Mutating an antibody Fv against an XRE family transcriptional regulator

The target, an XRE family transcriptional regulator: MQTEDSQKVIKRFFEALRYLKDEKIIRGKQTFTRAHEINRWNMNTLEKDPSRDIFQAAWLTYLVNDYGVSATWLLTGRGDILLYKKDKSGTEGKK

The starting Fv: VH: QVQLQQSGPRLVRPSQTLSLTCAISGDSVSAVGATWSWIRQSPSRGLEWLGRTYLRVSWNNDYAVSVKSRITVNPDTSRNQFTLQLNSVTPEDTALYYCARQFGYLPASDFDYWGQGTLVTVSS VL: QSALTQPASVSGSPGQSITISCTGTSSDGGNLKLVSWYQQHPDKAPKVLLYDVDERASGVSSRFSGSKSGNTASLTISGLQAEDQADYHCSSAASKNTAVFGGGTKLTVL

This is the structural model for those sequences.
Amino acid sequence: MQTEDSQKVIKRFFEALRYLKDEKIIRGKQTFTRAHEINRWNMNTLEKDPSRDIFQAAWLTYLVNDYGVSATWLLTGRGDILLYKKDKSGTEGKK
Amino acid sequence: QVQLQQSGPRLVRPSQTLSLTCAISGDSVSAVGATWSWIRQSPSRGLEWLGRTYLRVSWNNDYAVSVKSRITVNPDTSRNQFTLQLNSVTPEDTALYYCARQFGYLPASDFDYWGQGTLVTVSS
Amino acid sequence: QSALTQPASVSGSPGQSITISCTGTSSDGGNLKLVSWYQQHPDKAPKVLLYDVDERASGVSSRFSGSKSGNTASLTISGLQAEDQADYHCSSAASKNTAVFGGGTKLTVL
């Protein structure tokens, strides 16, 4: 089963997906699963129980490469969730 | 509420550079989660995606293989617009040119706002 | 030709249902994972109908629905109405970072 530290990483993965949806960067979770051929049932099962041996490390890479999510934040929780410049004033301020 | 307003010349001579501008209101060219594309339409080829620009970590560009050697798409954050430059045009570049916003960074994401279109004729 | 194949035309009578297909023609058919559909009336810009295969854009009637099976996506219009007469386009990824449109389908309502 997944270790405690691995489960924390998996929980941050799902936090990142929710963040991307709330910031209108993806339409929904299915955008991610269909783009990467991830079984939606497995994704939902893992979200409910992060101890399951379902997660693939590549899913972290997809978040980093597709959306600019911080690898440091995914692995440790430190720093900002996105690697974007902060001076996107006006438009990004609508959160 | 996002609106895209196109401008640029409608007649361009062969071998010259086609330049079009798309002004954005109701959103920012540097908005998180948006990409800004140029698409053209002709009777022979239908809709043809040409390229895009977007801000993610840094400014990024992606271009269709068919035009990659001739195309440049640039943002202009001070004027809140983005531009198309297509070099060395031929009569085969005659088309109705659209700018469009694409939701998200994935190339298969939807184009949810479109400009009004600019018919560009390449002729001597 | 486009990497996405659509029929050139389809027709139907008011009240009927019609289906427009969009098939990946390249061996890189993995790009037909996310599909969007657009409606285009004469002299107008395209308007998004569906995204992510089957999700309706805001304000789009439930008469429009989408599906995908294998390398073919489908747009279905039920309860066909005169205003549905338009061109319909599909789009998907052409490669990792590039997009492609289908050739378009002219729908005639008889």

Residues marked VH or VL belong to the antibody, all others to the target, and numbering is sequential along each chain. At the start, the VH loops cover Lys24 to Arg27 and a patch around Asp66, Tyr67 and Tyr84, while VL meets Arg27, Thr31, Arg34, Ala35 and Glu37. Every structure and binding effect here is computed, not measured. Each step mutates the best design so far, called the reference, and is compared with it.

What do VH V57I and VL L34S do together? They are predicted to be deleterious. VH Val57 rests against Tyr84, whereas isoleucine finds no steady partner. VL Leu34 covers Arg34 and Ala35, but the small, polar serine only grazes Ala35. The pose also shifts, and lost packing on either chain could be responsible.

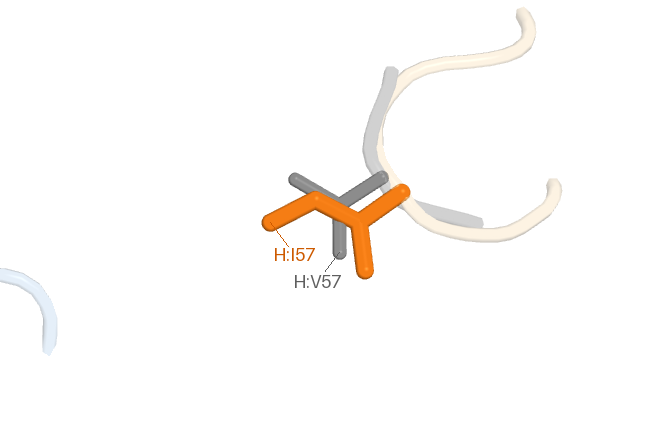
VH V57I, with the old binder laid onto the new pose and no target residue near enough to draw; close-ups show old side chains gray, new ones orange and target residues blue. Throughout, dashed lines are the polar contacts of just the one model drawn; the text counts only contacts that most of the models share.

How do VH D27P, R56Q and D110S fare? The set is predicted to be strongly deleterious, and no reliable pose emerges. In the reference, VH Arg56 hydrogen-bonds to the backbone of Asn65 and Asp66, VH Asp110 forms a salt bridge with Arg27, and VH Asp27 has no steady contact. Serine cannot supply that bridge's negative charge, which is one plausible cost.

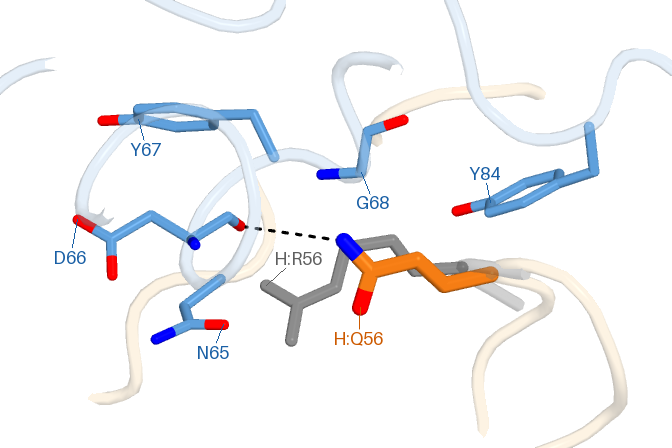
VH R56Q beside Asn65, Asp66, Tyr67 and Tyr84.

What follows from VH G33V with F103A? This step is predicted to be strongly deleterious, leaving the antibody's placement uncertain. The VH Phe103 ring lies along Lys24 to Arg27, a surface too broad for alanine to cover. Valine may also crowd Lys24 and Ile25, which VH Gly33 just brushes.

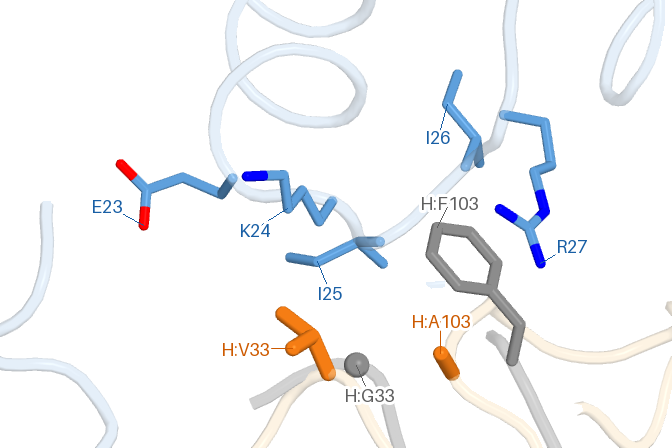
VH F103A and G33V laid onto the earlier pose, beside Glu23 to Arg27.

What about VH S28G and S30P? Their effect is predicted to be neutral, and the reference stays. VH position 28 has no steady contact either way, and position 30 trades a glancing touch on Lys88 for others on Thr91 and Glu92. The VH Arg56 hydrogen bond to Asp66 and the VL Lys33 salt bridge to Glu37 disappear, suggesting that neither is essential.

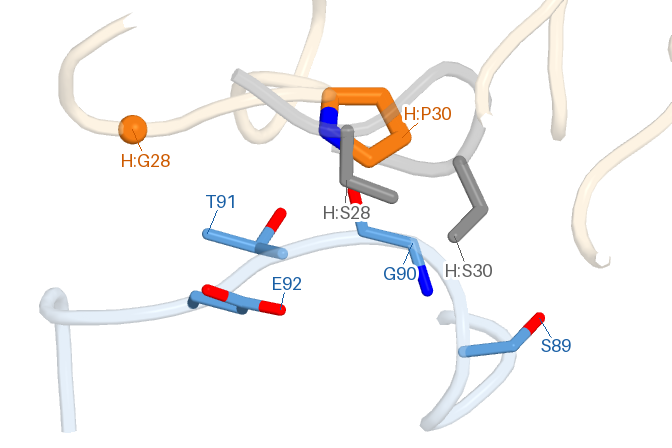
VH S30P and S28G near Ser89 to Glu92, with the old binder laid onto the new pose.

What happens with VH R56M and VL K33G? The pair is predicted to be beneficial and becomes the reference. Methionine gives up arginine's backbone hydrogen bonds but still lies against Asp66, Tyr67 and Tyr84. Glycine loses the Glu37 salt bridge, and other contacts lapse, including the VH Asp112 bridge to Arg27. These losses do not explain the gain, though a flexible, uncharged side chain may suit the tyrosines better.

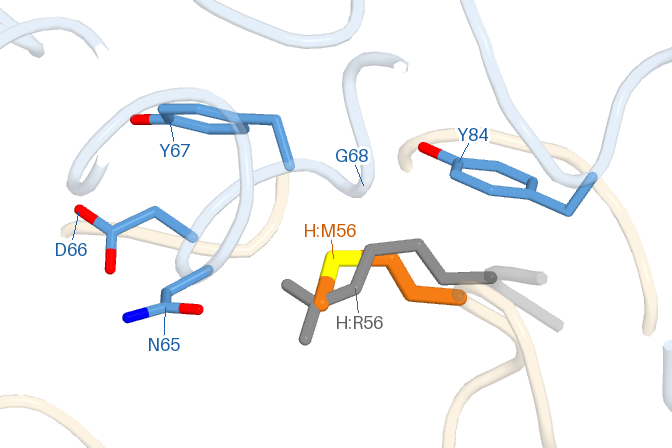
VH R56M among Asn65, Asp66, Tyr67 and Tyr84.

How does this reference respond to VH G33L, F103I and D110S? The combination is predicted to be strongly deleterious, with no dependable pose. It adds bulk beside Lys24 and Ile25 while taking both an aromatic ring and a negative charge away from Arg27. Any of these could contribute.

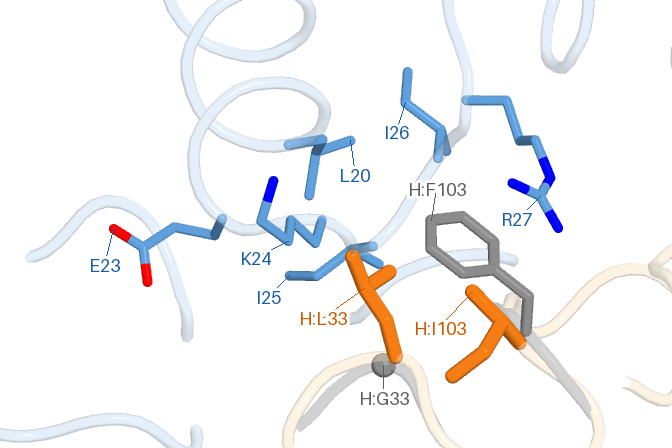
VH F103I and G33L laid onto the earlier pose, near Leu20 and Glu23 to Arg27.

What comes of VL N31G, G33K and Y51W? They are predicted to be beneficial, and all enter the reference. Glycine drops a faint contact with Arg34, the restored lysine lies against Ala35 and Glu37, and tryptophan takes over tyrosine's contact with Arg27, where its larger ring may better accommodate the positive charge. Elsewhere, VH Asp112 regains its Arg27 bridge and VL Leu34 adds Thr31 and Ala35, although VH Tyr105 loses its hydrogen bond to Tyr84. No single mutation can take the credit.

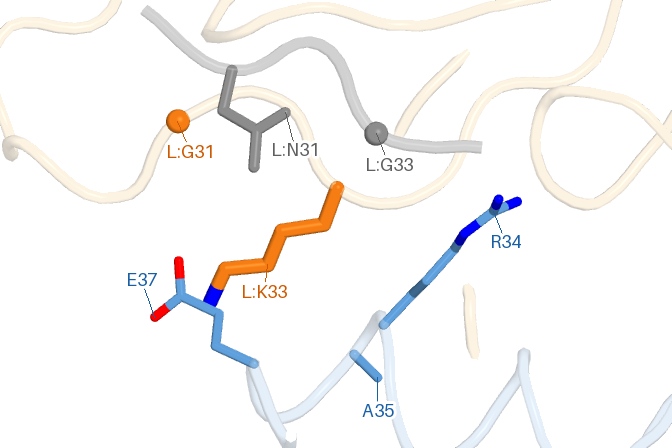
VL G33K and N31G with Arg34, Ala35 and Glu37.

What is the effect of VH V57G with VL L34V and D54Y? It is predicted to be strongly deleterious, and the complex cannot be modelled with confidence. Glycine removes the side chain that meets Tyr84, valine shortens the one covering Thr31, Arg34 and Ala35, and tyrosine cannot replace the VL Asp54 salt bridge to Arg34.

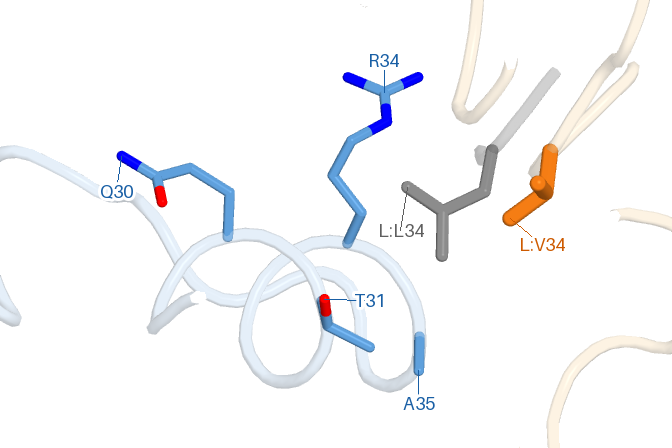
VL L34V facing Gln30, Thr31, Arg34 and Ala35.

Where do VH M56I and VL G30H and D52Y lead? This set is predicted to be strongly deleterious and yields no trustworthy pose. VL Asp52 hydrogen-bonds to Thr31 and makes a backbone hydrogen bond with Arg34, in a spot where tyrosine may be too bulky. Branched isoleucine could also fit Tyr67 and Tyr84 less well than methionine. VL Gly30 has no steady contact to lose.

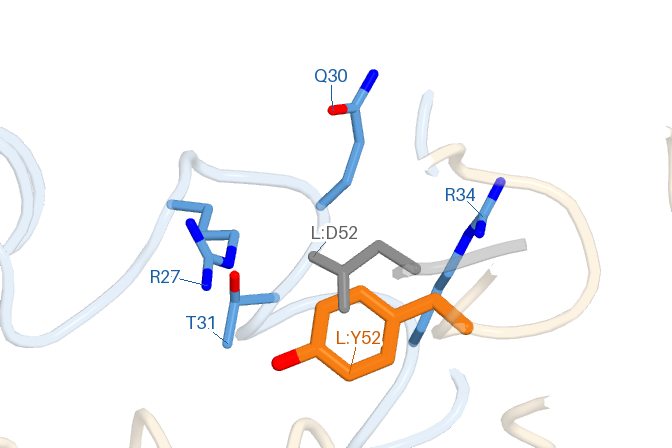
VL D52Y beside Arg27, Gln30, Thr31 and Arg34.

What if VH V57L accompanies VL K33R and W51Y? The result is predicted to be strongly deleterious. Leucine keeps Tyr84 and adds Leu83, and tyrosine still meets Arg27, but arginine only skims the surface that lysine rests on. VL Asp52 loses Arg27, and VL Lys96 loses its salt bridge to Asp66. Since VH also gains packing elsewhere, the contacts only partly explain so large a drop.

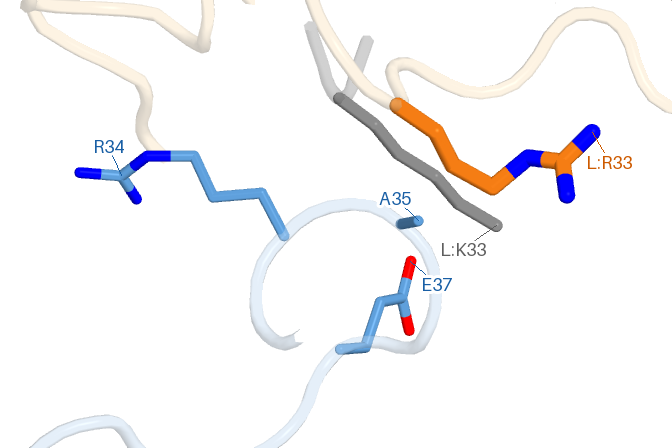
VL K33R near Arg34, Ala35 and Glu37.

How do the reversions VH M56R and VL W51Y turn out? Together they are predicted to be strongly deleterious. The pose shifts, arginine only brushes the tyrosines that methionine lies against, and the VL Lys96 bridge to Asp66 goes, although VL Tyr51 keeps contact with Arg27. This supports the methionine, the tryptophan or both, without separating them.

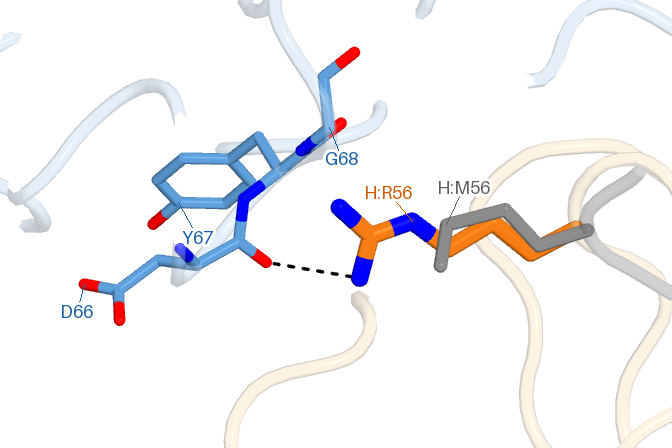
VH M56R near Asp66, Tyr67 and Gly68, with the old binder laid onto the new pose.

What does VH D110P do alongside VL W51Y? The pair is predicted to be strongly deleterious, with the pose left unresolved. Both reference residues contact Arg27, so losing a charge and shrinking a ring may undermine the same site. Proline could also distort the loop.

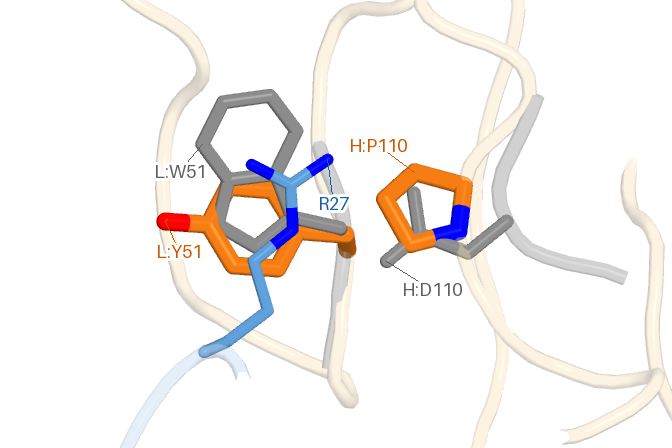
VL W51Y and VH D110P laid onto the earlier pose around Arg27.

And VH D110Y with VL E55P? These too are predicted to be strongly deleterious, giving no credible placement. VL Glu55 has no steady target contact, which points toward the lost Arg27 salt bridge, though proline might instead disturb the neighboring VL residues that hold Arg34.

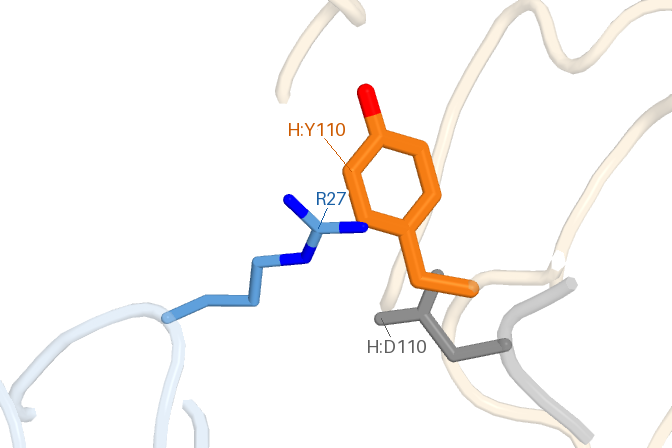
VH D110Y laid onto the earlier pose beside Arg27.

What results from VH M56R and D110I? The step is predicted to be strongly deleterious, and the new contacts cannot be read reliably. It returns a charge to the position facing Tyr67 and Tyr84 and makes a salt-bridge partner of Arg27 hydrophobic, plausibly a poor match at both sites.

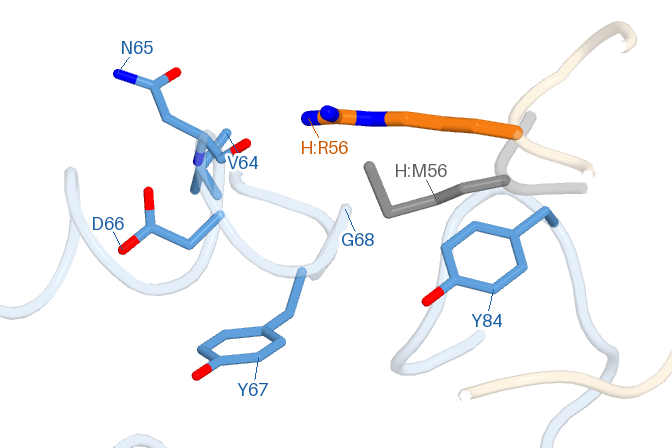
VH M56R laid onto the earlier pose, near Val64 to Gly68 and Tyr84.

How does VH F103E combine with VL G30K and W51Y? The outcome is predicted to be strongly deleterious, without a settled pose. Glutamate might seem a natural partner for Lys24 or Arg27, but it lacks the broad ring that rests on them and on Ile26. The smaller VL ring at Arg27 may add to the cost, while VL Gly30 has no contact that explains it.

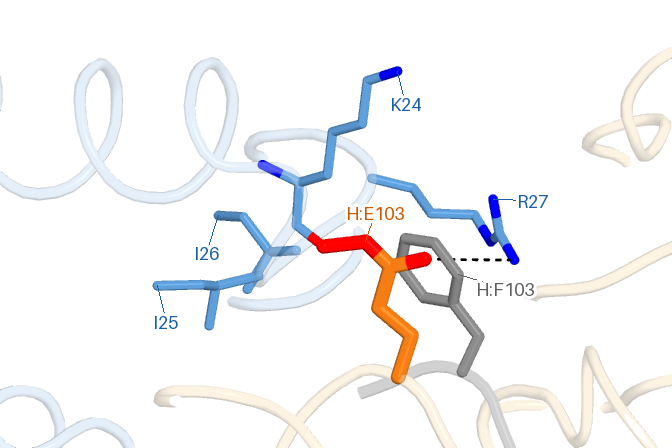
VH F103E against Lys24, Ile25, Ile26 and Arg27.

What do VH M56K and D110E do with VL K33R? They are predicted to be strongly deleterious, and the docking is again uncertain. Glutamate and arginine preserve charge but alter reach toward Arg27 and Glu37, respectively, so geometry may matter. Placing a charged lysine beside Tyr67 and Tyr84 could equally account for the result.

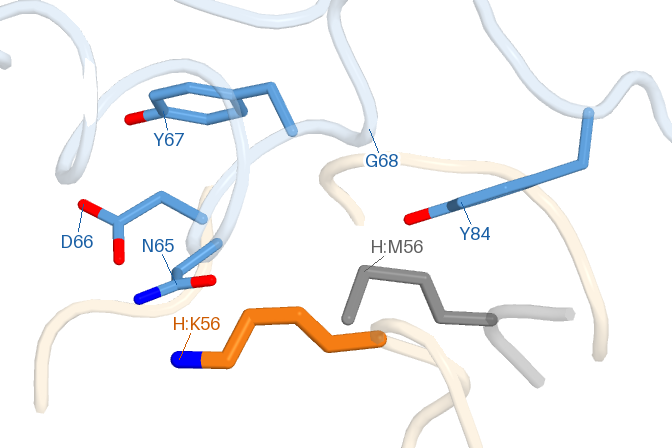
VH M56K beside Asn65, Asp66, Tyr67 and Tyr84.

How do VH V57I and VL K33G compare with the reference? They are predicted to be deleterious. Isoleucine keeps Tyr84 and adds Leu83 and Lys94, but glycine gives up Ala35 and Glu37. VL Asp52 also stops packing against Thr31, as does VL Val53 against Arg34. The VL losses may outweigh the VH gains, although K33G earlier belongs to a pair predicted to be beneficial.

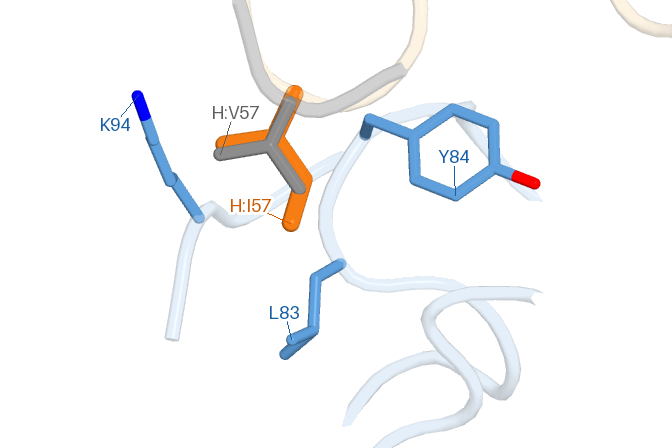
VH V57I with Leu83, Tyr84 and Lys94.

The best design overall carries VH R56M, VL N31G and VL Y51W: VH: QVQLQQSGPRLVRPSQTLSLTCAISGDSVSAVGATWSWIRQSPSRGLEWLGRTYLMVSWNNDYAVSVKSRITVNPDTSRNQFTLQLNSVTPEDTALYYCARQFGYLPASDFDYWGQGTLVTVSS VL: QSALTQPASVSGSPGQSITISCTGTSSDGGGLKLVSWYQQHPDKAPKVLLWDVDERASGVSSRFSGSKSGNTASLTISGLQAEDQADYHCSSAASKNTAVFGGGTKLTVL

It is predicted to be far better than the start, and its modelled interface is moderately confident.

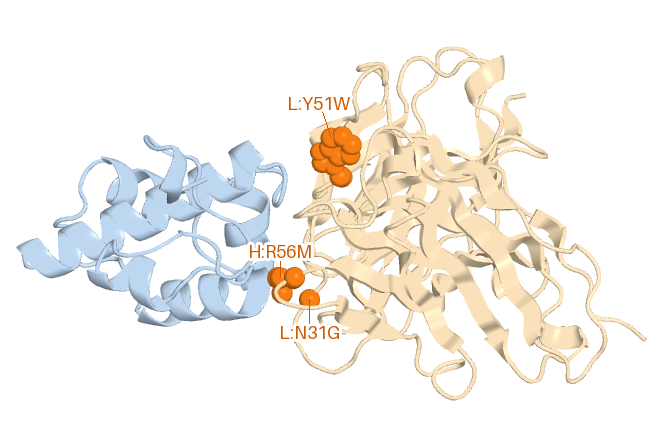
The final complex, with the target pale blue, the binder pale orange and side chains that differ from the start as orange spheres.

The predictions favor a binder that surrounds Arg27 with acids and aromatic rings: VH Asp110 and Asp112 for salt bridges, and VH Phe103 and VL Trp51 for packing. At Tyr67 and Tyr84, they favor the nonpolar VH Met56, with compact VH Val57 alongside. From Thr31 to Glu37, they favor VL Leu34 for packing, VL Asp52 for hydrogen bonding, VL Asp54 opposite Arg34 and, less certainly, VL Lys33. VL Lys96 supplies a positive partner for Asp66.

Because mutations always come in groups, these preferences are inferences. Still, every step that replaces VH Asp110, VH Phe103 or VL Trp51 is predicted to be strongly deleterious. The predictions also argue against returning a positive charge to VH position 56, shrinking VL Leu34, or exchanging the VL aspartates near Arg34 for bulky rings.